# Designing a minibinder against Type-1A pilin

The target is Type-1A pilin from *Serratia odorifera*.

Target sequence: MGSGNTVTQLACSLNASNIQVPLGDVLATEFTGVGKTLKPKVFNVGLACDANAKINVSLGGTQNSESSDSSILQLTNAGSAGVAKGVGVQLLYNNTPLKLNQLLALKTSAGGQETFPFTAHYYQTAANITAGSANATATLNISYQ

Starting binder: MERRRRALEELERMLREFVRRVRREGRRGRALAMIFIYANLGDPEARELAREQRRLMRRYFRELEEEGYPAEPYYFGDDD

Predicted structure:
């Protein structure tokens, strides 16, 4: 007599699948050199979790072509007229830049609502900056151990 | 004038691509948070451009909400 055993993945539900982060305006003259960051903005990723869910995250997106650092995102339509040059966007968790496609363990949930604060900011990628739009998209891929 | 027009055209292209991606990958809402970051590296016209960009974004994100992909306005508020 065998009973079937269904493996139930412990998981969370995202409170929202799309999150908008307005960094706001900054003047090109506020950037003082490659690596300068400006306008940090905290945004939360909310998850409603099963108890004991082991939550991991990985950043998806496109690396900025002006930087060898895989934590610097490319601006949307970089290279087109009207898009800023010499600047990218960097996302952080616990003051640590998120590298593309690198798995990060967040926590094991006790169950219920979990909130994870991330930060986005401008990052200067070149000595010369051209004004323009500085928009980007990224994904945070949630996985469970 | 032409720079602003181009910036809005580029944003709309970006929004259409983002909406397509959300429809393709975001329906369940369990495994993928899609982050839309917008900013302007400024001159004085950047505030007016940001208002126009926000109106454009609201139109597209309202469409997603109506399709069952509720936007989380948690950190954007309604301020400029």
């Amino acid at each position: 007599m065998g009973s079937g055993n269904t493996v139930t993945q412990l998981a969370c539900s995202l409170n929202a699948s799309n999150i908008q982060v307005p960094l706001g305006d900054v003047l090109a003259t506020e950037f003082t050199g490659v690596g300068k960051t400006l306008k940090p903005k905290v945004f939360n990723v909310g998850l409603a979790c099963d108890a004991n869910a082991k939550i991991n995250v990985s950043l998806g997106g496109t690396q900025n072509s002006e930087s060898s650092d895989s934590s610097i995102l490319q601006l949307t339509n970089a290279g087109s007229a009207g898009v800023a040059k010499g600047v990218g966007v960097q996302l952080l968790y616990n003051n640590t830049p998120l590298k593309l496609n690198q798995l990060l363990a967040l926590k094991t949930s006790a169950g219920g609502q979990e909130t994870f604060p991330f930060t986005a900011h401008y990052y200067q990628t070149a000595a010369n900056i051209t004004a323009g739009s500085a928009n980007a998209t990224a994904t945070l891929n949630i996985s469970y151990q | 004038m032409e720079r602003r027009r181009r910036a809005l055209e580029e944003l709309e292209r970006m929004l259409r691509e983002f909406v397509r991606r959300v429809r393709r990958e975001g329906r369940r809402g369990r495994a993928l948070a899609m982050i839309f970051i917008y900013a302007n590296l400024g001159d004085p016209e950047a505030r007016e451009l940001a208002r126009e960009q926000r109106r454009l974004m609201r139109r597209y994100f309202r469409e997603l909400e109506e399709e069952g992909y509720p936007a989380e306005p948690y950190y954007f508020g309604d301020d400029d």

Every structure and binding effect here is computed, not measured.

## Trial 1: G29S + Y75D

The binder's G29 and Y75 sit in loops, with no known contacts because the starting design has no reliable pose. What would you anticipate from G29S + Y75D?

A decline in predicted binding. The variant has no reliable pose either, so contacts cannot explain it. The starting design remains the parent.

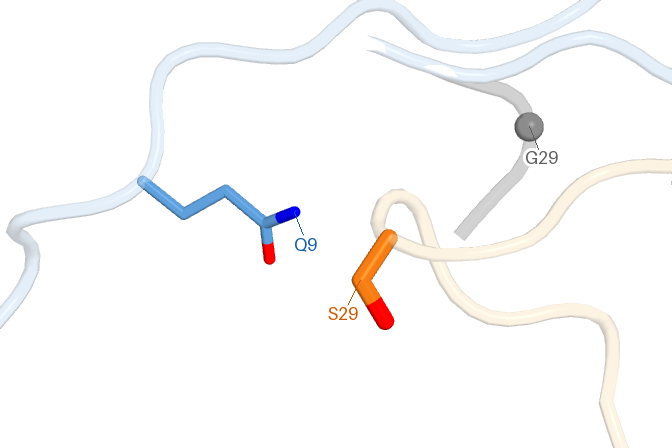
G29S near target Q9, with the old binder overlaid on the new pose; close-ups show old side chains in gray, new ones in orange and target residues in blue. In every panel, a dashed line is a polar contact in that particular model; the text follows the consensus of the predictions, so the two can differ.

## Trial 2: I35L + F76Y

Binder I35 lies in the strand and F76 in a loop, both without known partners. Does I35L + F76Y improve predicted binding, or is it a liability?

It improves it, and a credible pose appears. L35 rests against target I19, F43 and L140 and makes a backbone hydrogen bond with A138. Y76 touches target I19, F43 and N44 and hydrogen-bonds to the backbones of Q20 and N44. Leucine's shape may suit this hydrophobic patch, though either change could be responsible. Both enter the parent.

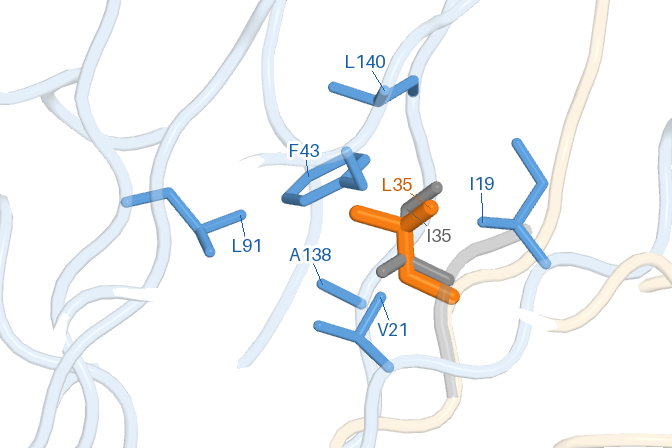
I35L among target I19, V21, F43, L91, A138 and L140.

## Trial 3: Q53R + M57F

In the binder's second helix, Q53 hydrogen-bonds to target N135, while M57 grazes N18 and Q20. True or false: Q53R + M57F changes predicted binding very little.

False; it deteriorates sharply, and no dependable pose remains. The bulkier side chains may crowd this polar surface.

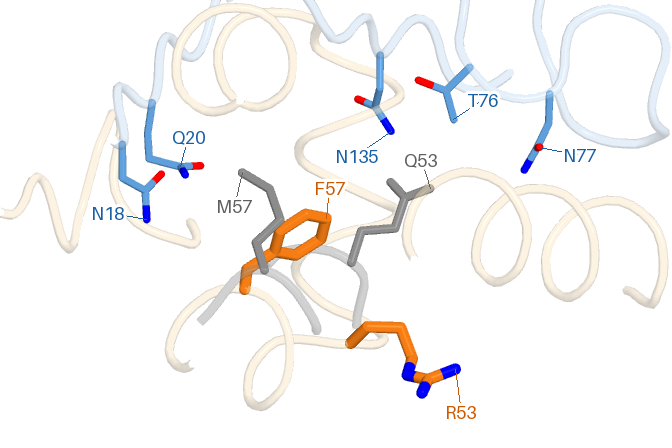
Q53R + M57F overlaid on the parent's pose, near target N18, Q20 and N135.

## Trial 4: A33I + A39N

Binder A33, in the strand, touches target L14 and S17 and pairs with the L140 backbone. Loop residue A39 contacts target L23, Y122, A134 and N135. Is A33I + A39N expected to increase affinity?

No, a decrease is expected, and the pose becomes uncertain. Small side chains may fit these sites more easily.

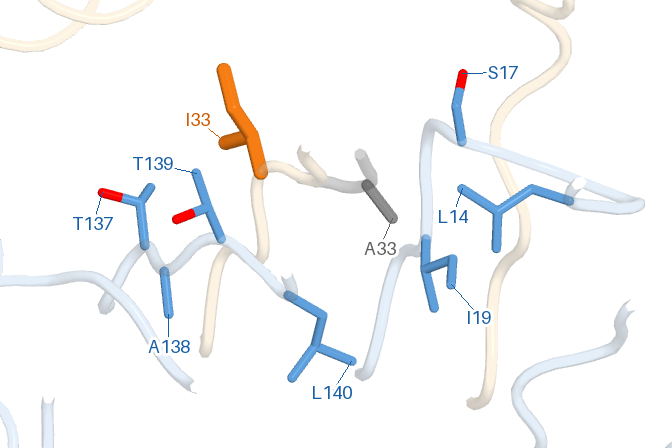
A33I overlaid on the parent's pose, near target L14, S17, I19 and L140.

## Trial 5: L32F + L41I

Binder L32, in the strand, lies against target N141. Loop residue L41 nestles among target V26, F31, A84, Y122 and A131 and pairs with the G132 backbone. With L32F + L41I, would the modelled binder hold on more firmly?

No, less firmly. F32 adds target T139, and I41 stays in much the same hydrophobic patch. However, binder A31 and A33 lose their packing on target I142 and S17, so the strand may sit less snugly.

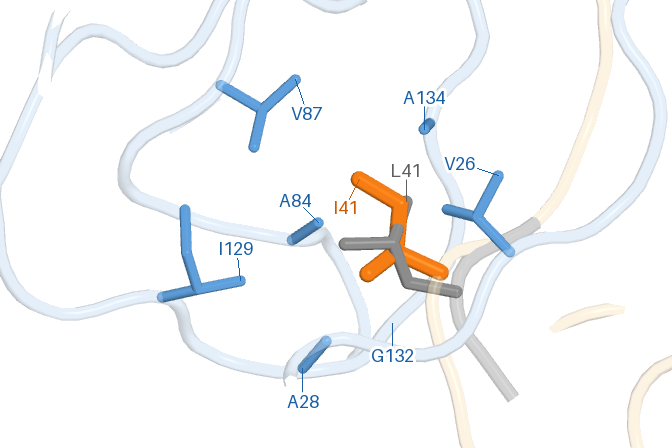
L41I beside target V26, A28, A84, V87 and A134.

## Trial 6: G29N + L41E

Binder G29, just before the strand, has no lasting contact, while L41 occupies that hydrophobic patch. Does G29N + L41E hurt predicted binding?

No, it helps greatly. N29 packs against target Y144 and hydrogen-bonds to its backbone, while E41 leaves the patch for target P22. The pose shifts, and the binder's first helix gains hydrogen bonds from R3, R6 and E10 to target N77, S80 and T62, respectively.

Asparagine may secure one end of the strand while the charged glutamate favors a more exposed position at the other, but their effects cannot be separated. Both join the parent.

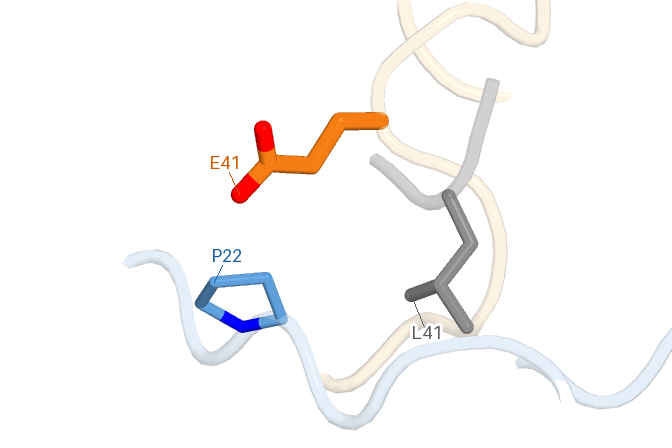
L41E near target P22, with the old binder overlaid on the new pose.

## Trial 7: R54P + Y74D

Binder R54, in the second helix, leans on target N18, and loop residue Y74 brushes S17. What should we anticipate from R54P + Y74D?

A steep predicted decline, with no trustworthy pose. Proline lacks the backbone NH that a helix needs, making it a plausible cause, though D74 may contribute.

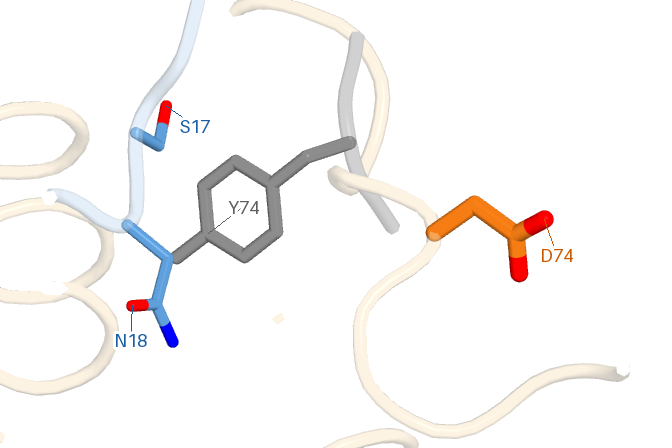
Y74D overlaid on the parent's pose, near target S17 and N18.

## Trial 8: F18N + A39L

Binder F18, in the first helix, only skims target N141, and A39 now pairs with the G24 backbone. Is F18N + A39L a predicted improvement or a liability?

A serious liability. The binder's new N18 touches target T139, but L39 loses the G24 bond and merely grazes P22, L23 and N135. Binder M14 also leaves target G60, G61 and T139, suggesting that both helix and loop are unsettled.

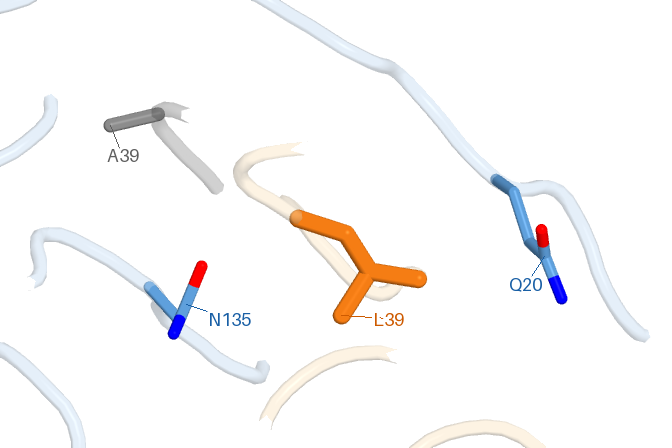
A39L near target Q20 and N135, with the old binder overlaid on the new pose.

## Trial 9: F18W + R21E

Binder F18 has only its glancing contact with target N141, and R21, in the same helix, has no regular partner. True or false: F18W + R21E leaves predicted binding about the same.

False; it falls a long way, and the pose is no longer reliable. Such sparse contacts do not explain this. The added bulk or reversed charge might disturb the binder's own fold.

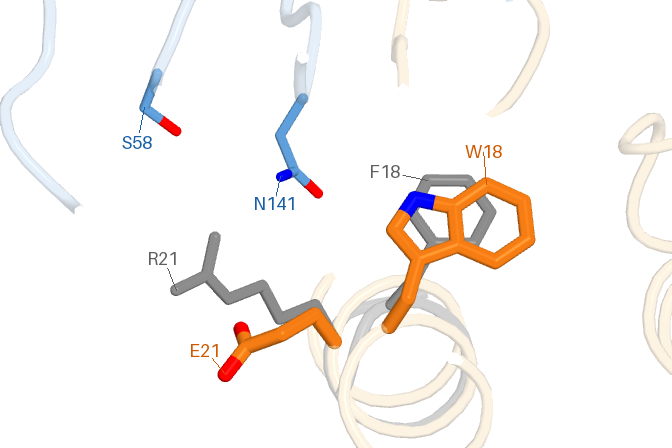
F18W + R21E overlaid on the parent's pose, near target S58 and N141.

## Trial 10: R6Y + A33L

Binder R6, in the first helix, hydrogen-bonds to target S80, and A33 pairs with the L140 backbone. Is R6Y + A33L expected to raise affinity?

No, it is expected to lower it. L33 keeps the pairing and reaches target S17, N18, I19, V45 and L140. But Y6 trades the S80 bond for packing on N77, and binder N29 loses its packing and side-chain bond with target Y144. Those losses may outweigh the extra burial.

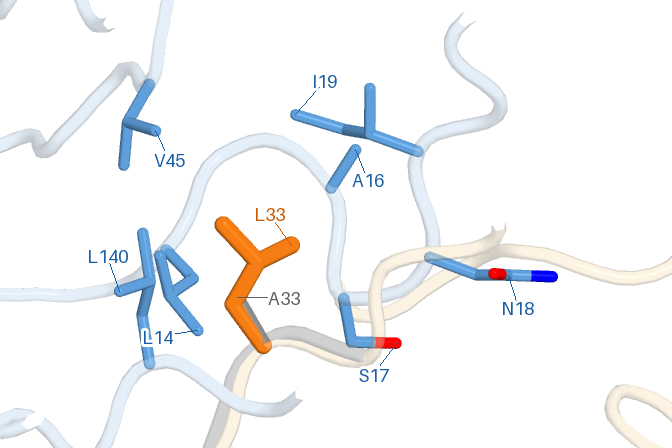
A33L among target S17, N18, I19, V45 and L140.

## Trial 11: R30F + F36H

In the binder's strand, R30 rests on target S143. F36 covers target Q20 and N135 and pairs with the I19 and V21 backbones. Would R30F + F36H give a firmer predicted grip?

No, a much weaker one. F30 only brushes target I142, and H36 keeps the backbone bonds and Q20 but loses N135. Binder R28 and N29 also stop packing on target L10 and Y144, so the strand's start probably loosens.

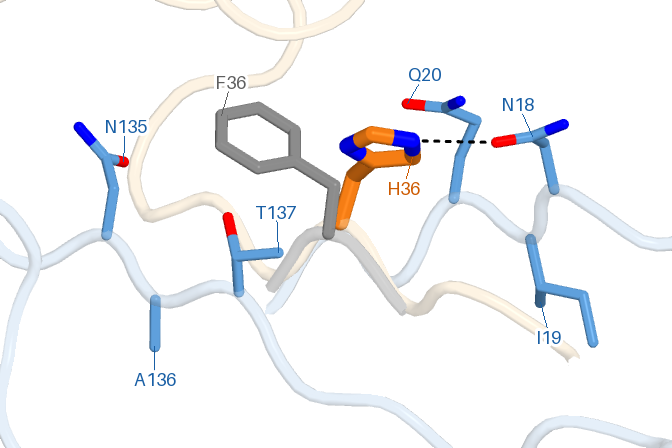
F36H near target I19, Q20 and N135.

## Trial 12: M14R + A33Q

Binder M14, in the first helix, lies across target G60, G61 and T139, while A33 pairs with L140. Does M14R + A33Q hurt modelled binding?

Yes, badly, leaving no convincing pose. Both changes put larger, polar groups where burial is probably costly.

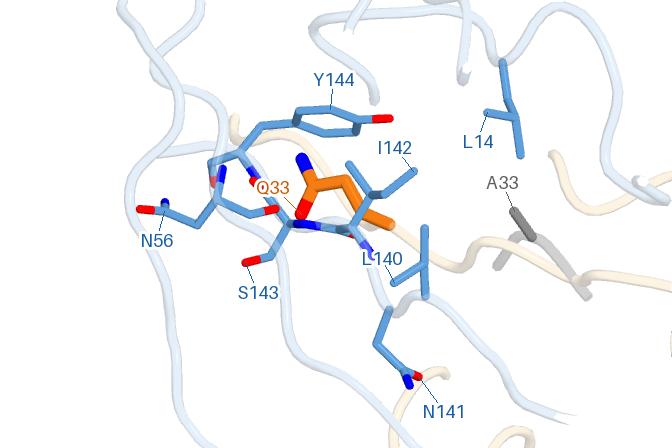
A33Q overlaid on the parent's pose, near target L14, L140 and I142.

## Trial 13: R30Y + E41D

Binder R30 and E41, toward opposite ends of the strand, touch target S143 and P22, respectively. What would you anticipate from R30Y + E41D?

A large predicted decline. Y30 just grazes target I142 and Y144, and D41 has no stable contact. The pose shifts, and binder R6 and E10 lose their bonds to target S80 and T62. Aspartate may be too short, and neither aromatic tried at position 30 keeps arginine's contact.

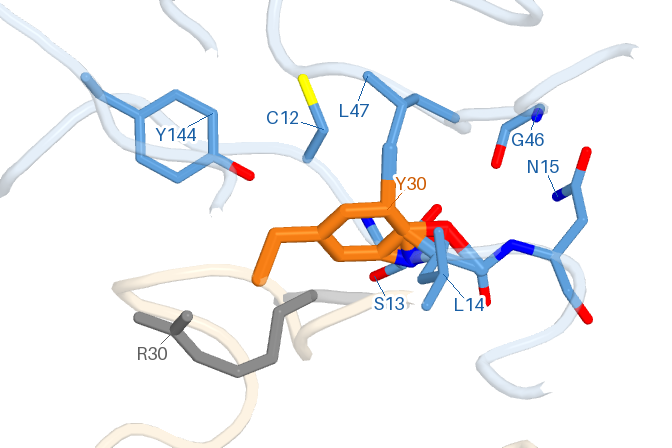
R30Y near target L14 and Y144, with the old binder overlaid on the new pose.

## Trial 14: L35M + I37S

In the binder's strand, L35 packs against target I19, F43, A138 and L140, and I37 against V21, L23, V89 and A136. Does L35M + I37S improve predicted binding, or is it a liability?

It is a major liability, and the pose is different. M35 takes over I37's site, pairing with target A136 instead of A138, while S37 hydrogen-bonds around G24, D25 and Y122. The strand appears to slip by two residues, perhaps because serine cannot fill the hydrophobic pocket.

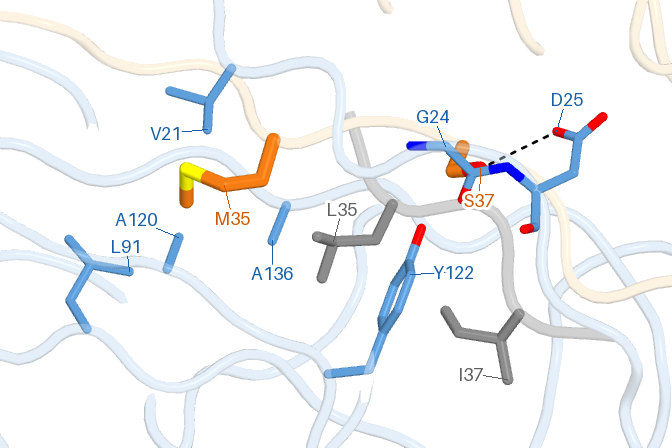
L35M + I37S near target V21, G24, L91, Y122 and A136, with the old binder overlaid on the new pose.

## Trial 15: F36S + N40Y

Binder F36 covers target Q20 and N135, and loop residue N40 lightly touches D25. True or false: F36S + N40Y makes little difference to predicted binding.

False; it worsens considerably. S36 keeps its backbone bonds but loses the packing, while Y40 still only skims target D25. The pose shifts, and binder N29 loses its side-chain bond to target Y144. As with histidine, backbone pairing seems insufficient without phenylalanine's broad ring.

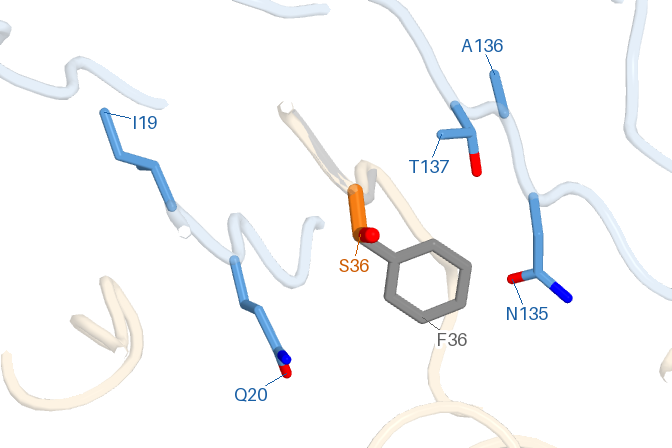
F36S near target I19, Q20 and N135.

## Trial 16: R28A + A39D

In the loops flanking the binder's strand, R28 lies against target L10 and A39 pairs with G24. Is R28A + A39D expected to increase affinity?

No, a large decrease is expected, with no clear pose. Alanine lacks arginine's reach, and aspartate may be repelled by target D25.

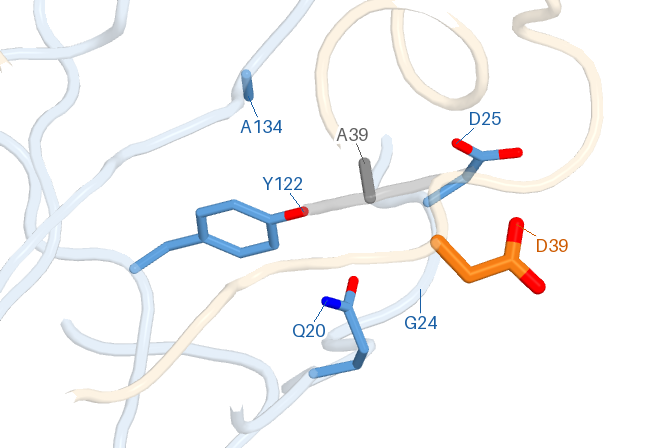
A39D overlaid on the parent's pose, near target G24, D25 and Y122.

## Trial 17: L32F + A39N

Binder L32 now touches target T139 and N141, and A39 pairs with G24. Would L32F + A39N make the modelled binder hold more firmly?

No, far less firmly. F32 retains only target N141, and N39 packs on G24 and bonds to N135 but loses the backbone pairing. Binder E10 and M14 lose contact with target G60 to T62, suggesting a displaced first helix.

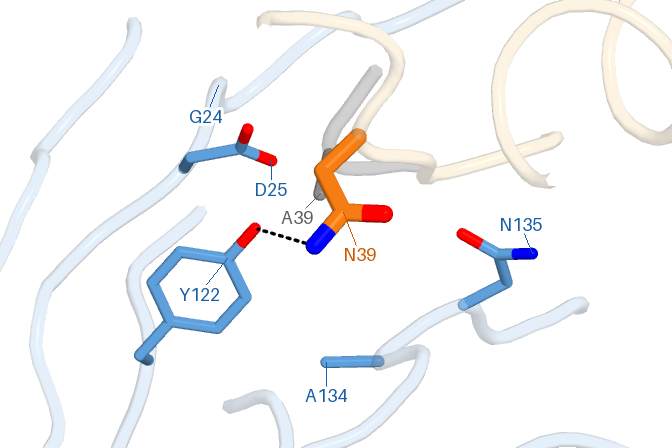
A39N near target G24, D25 and N135.

## What this target wants

The best design comes from trial 6 and carries G29N + I35L + L41E + F76Y. It has a confidently modelled interface and far better predicted binding than the start.

Final binder: MERRRRALEELERMLREFVRRVRREGRRNRALAMLFIYANEGDPEARELAREQRRLMRRYFRELEEEGYPAEPYYYGDDD

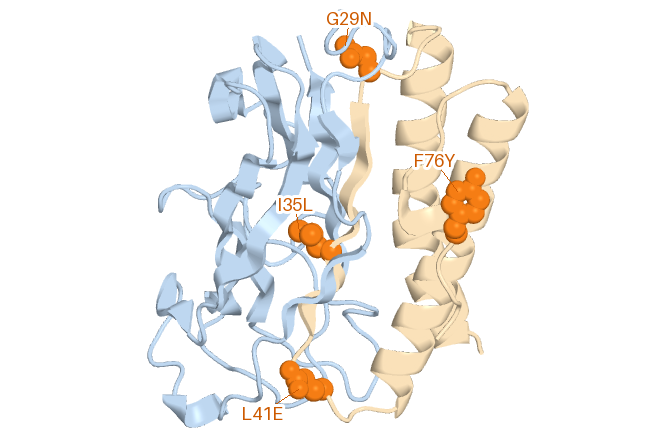
The final complex, with the target pale blue, the binder pale orange and side chains that differ from the start as orange spheres.

Changes came in pairs, so preferences at single positions are inferences. The predictions favor a binder strand that pairs with target backbone on both sides, along S17 to G24 and A136 to Y144. Binder L35 and I37 supply hydrophobic anchors, while F36 and Y38 lay aromatic rings over target Q20 and N135. Small alanines suit binder positions 33 and 39, and leucine suits 32.

Around the strand's ends, the predictions favor binder N29 for hydrogen bonding to target Y144, with long side chains at R28, R30 and E41. The first helix adds polar bonds through R3, R6 and E10, and nonpolar packing through L11 and M14. Binder Y76 is retained, though it is not among the final contacts.

The predictions argue against polar replacements at binder positions 14, 36 and 37, extra bulk at 32, 33 and 39, aromatics at 30 and proline in the second helix. They favor keeping the strand in register with both ends seated, even over adding hydrophobic contacts.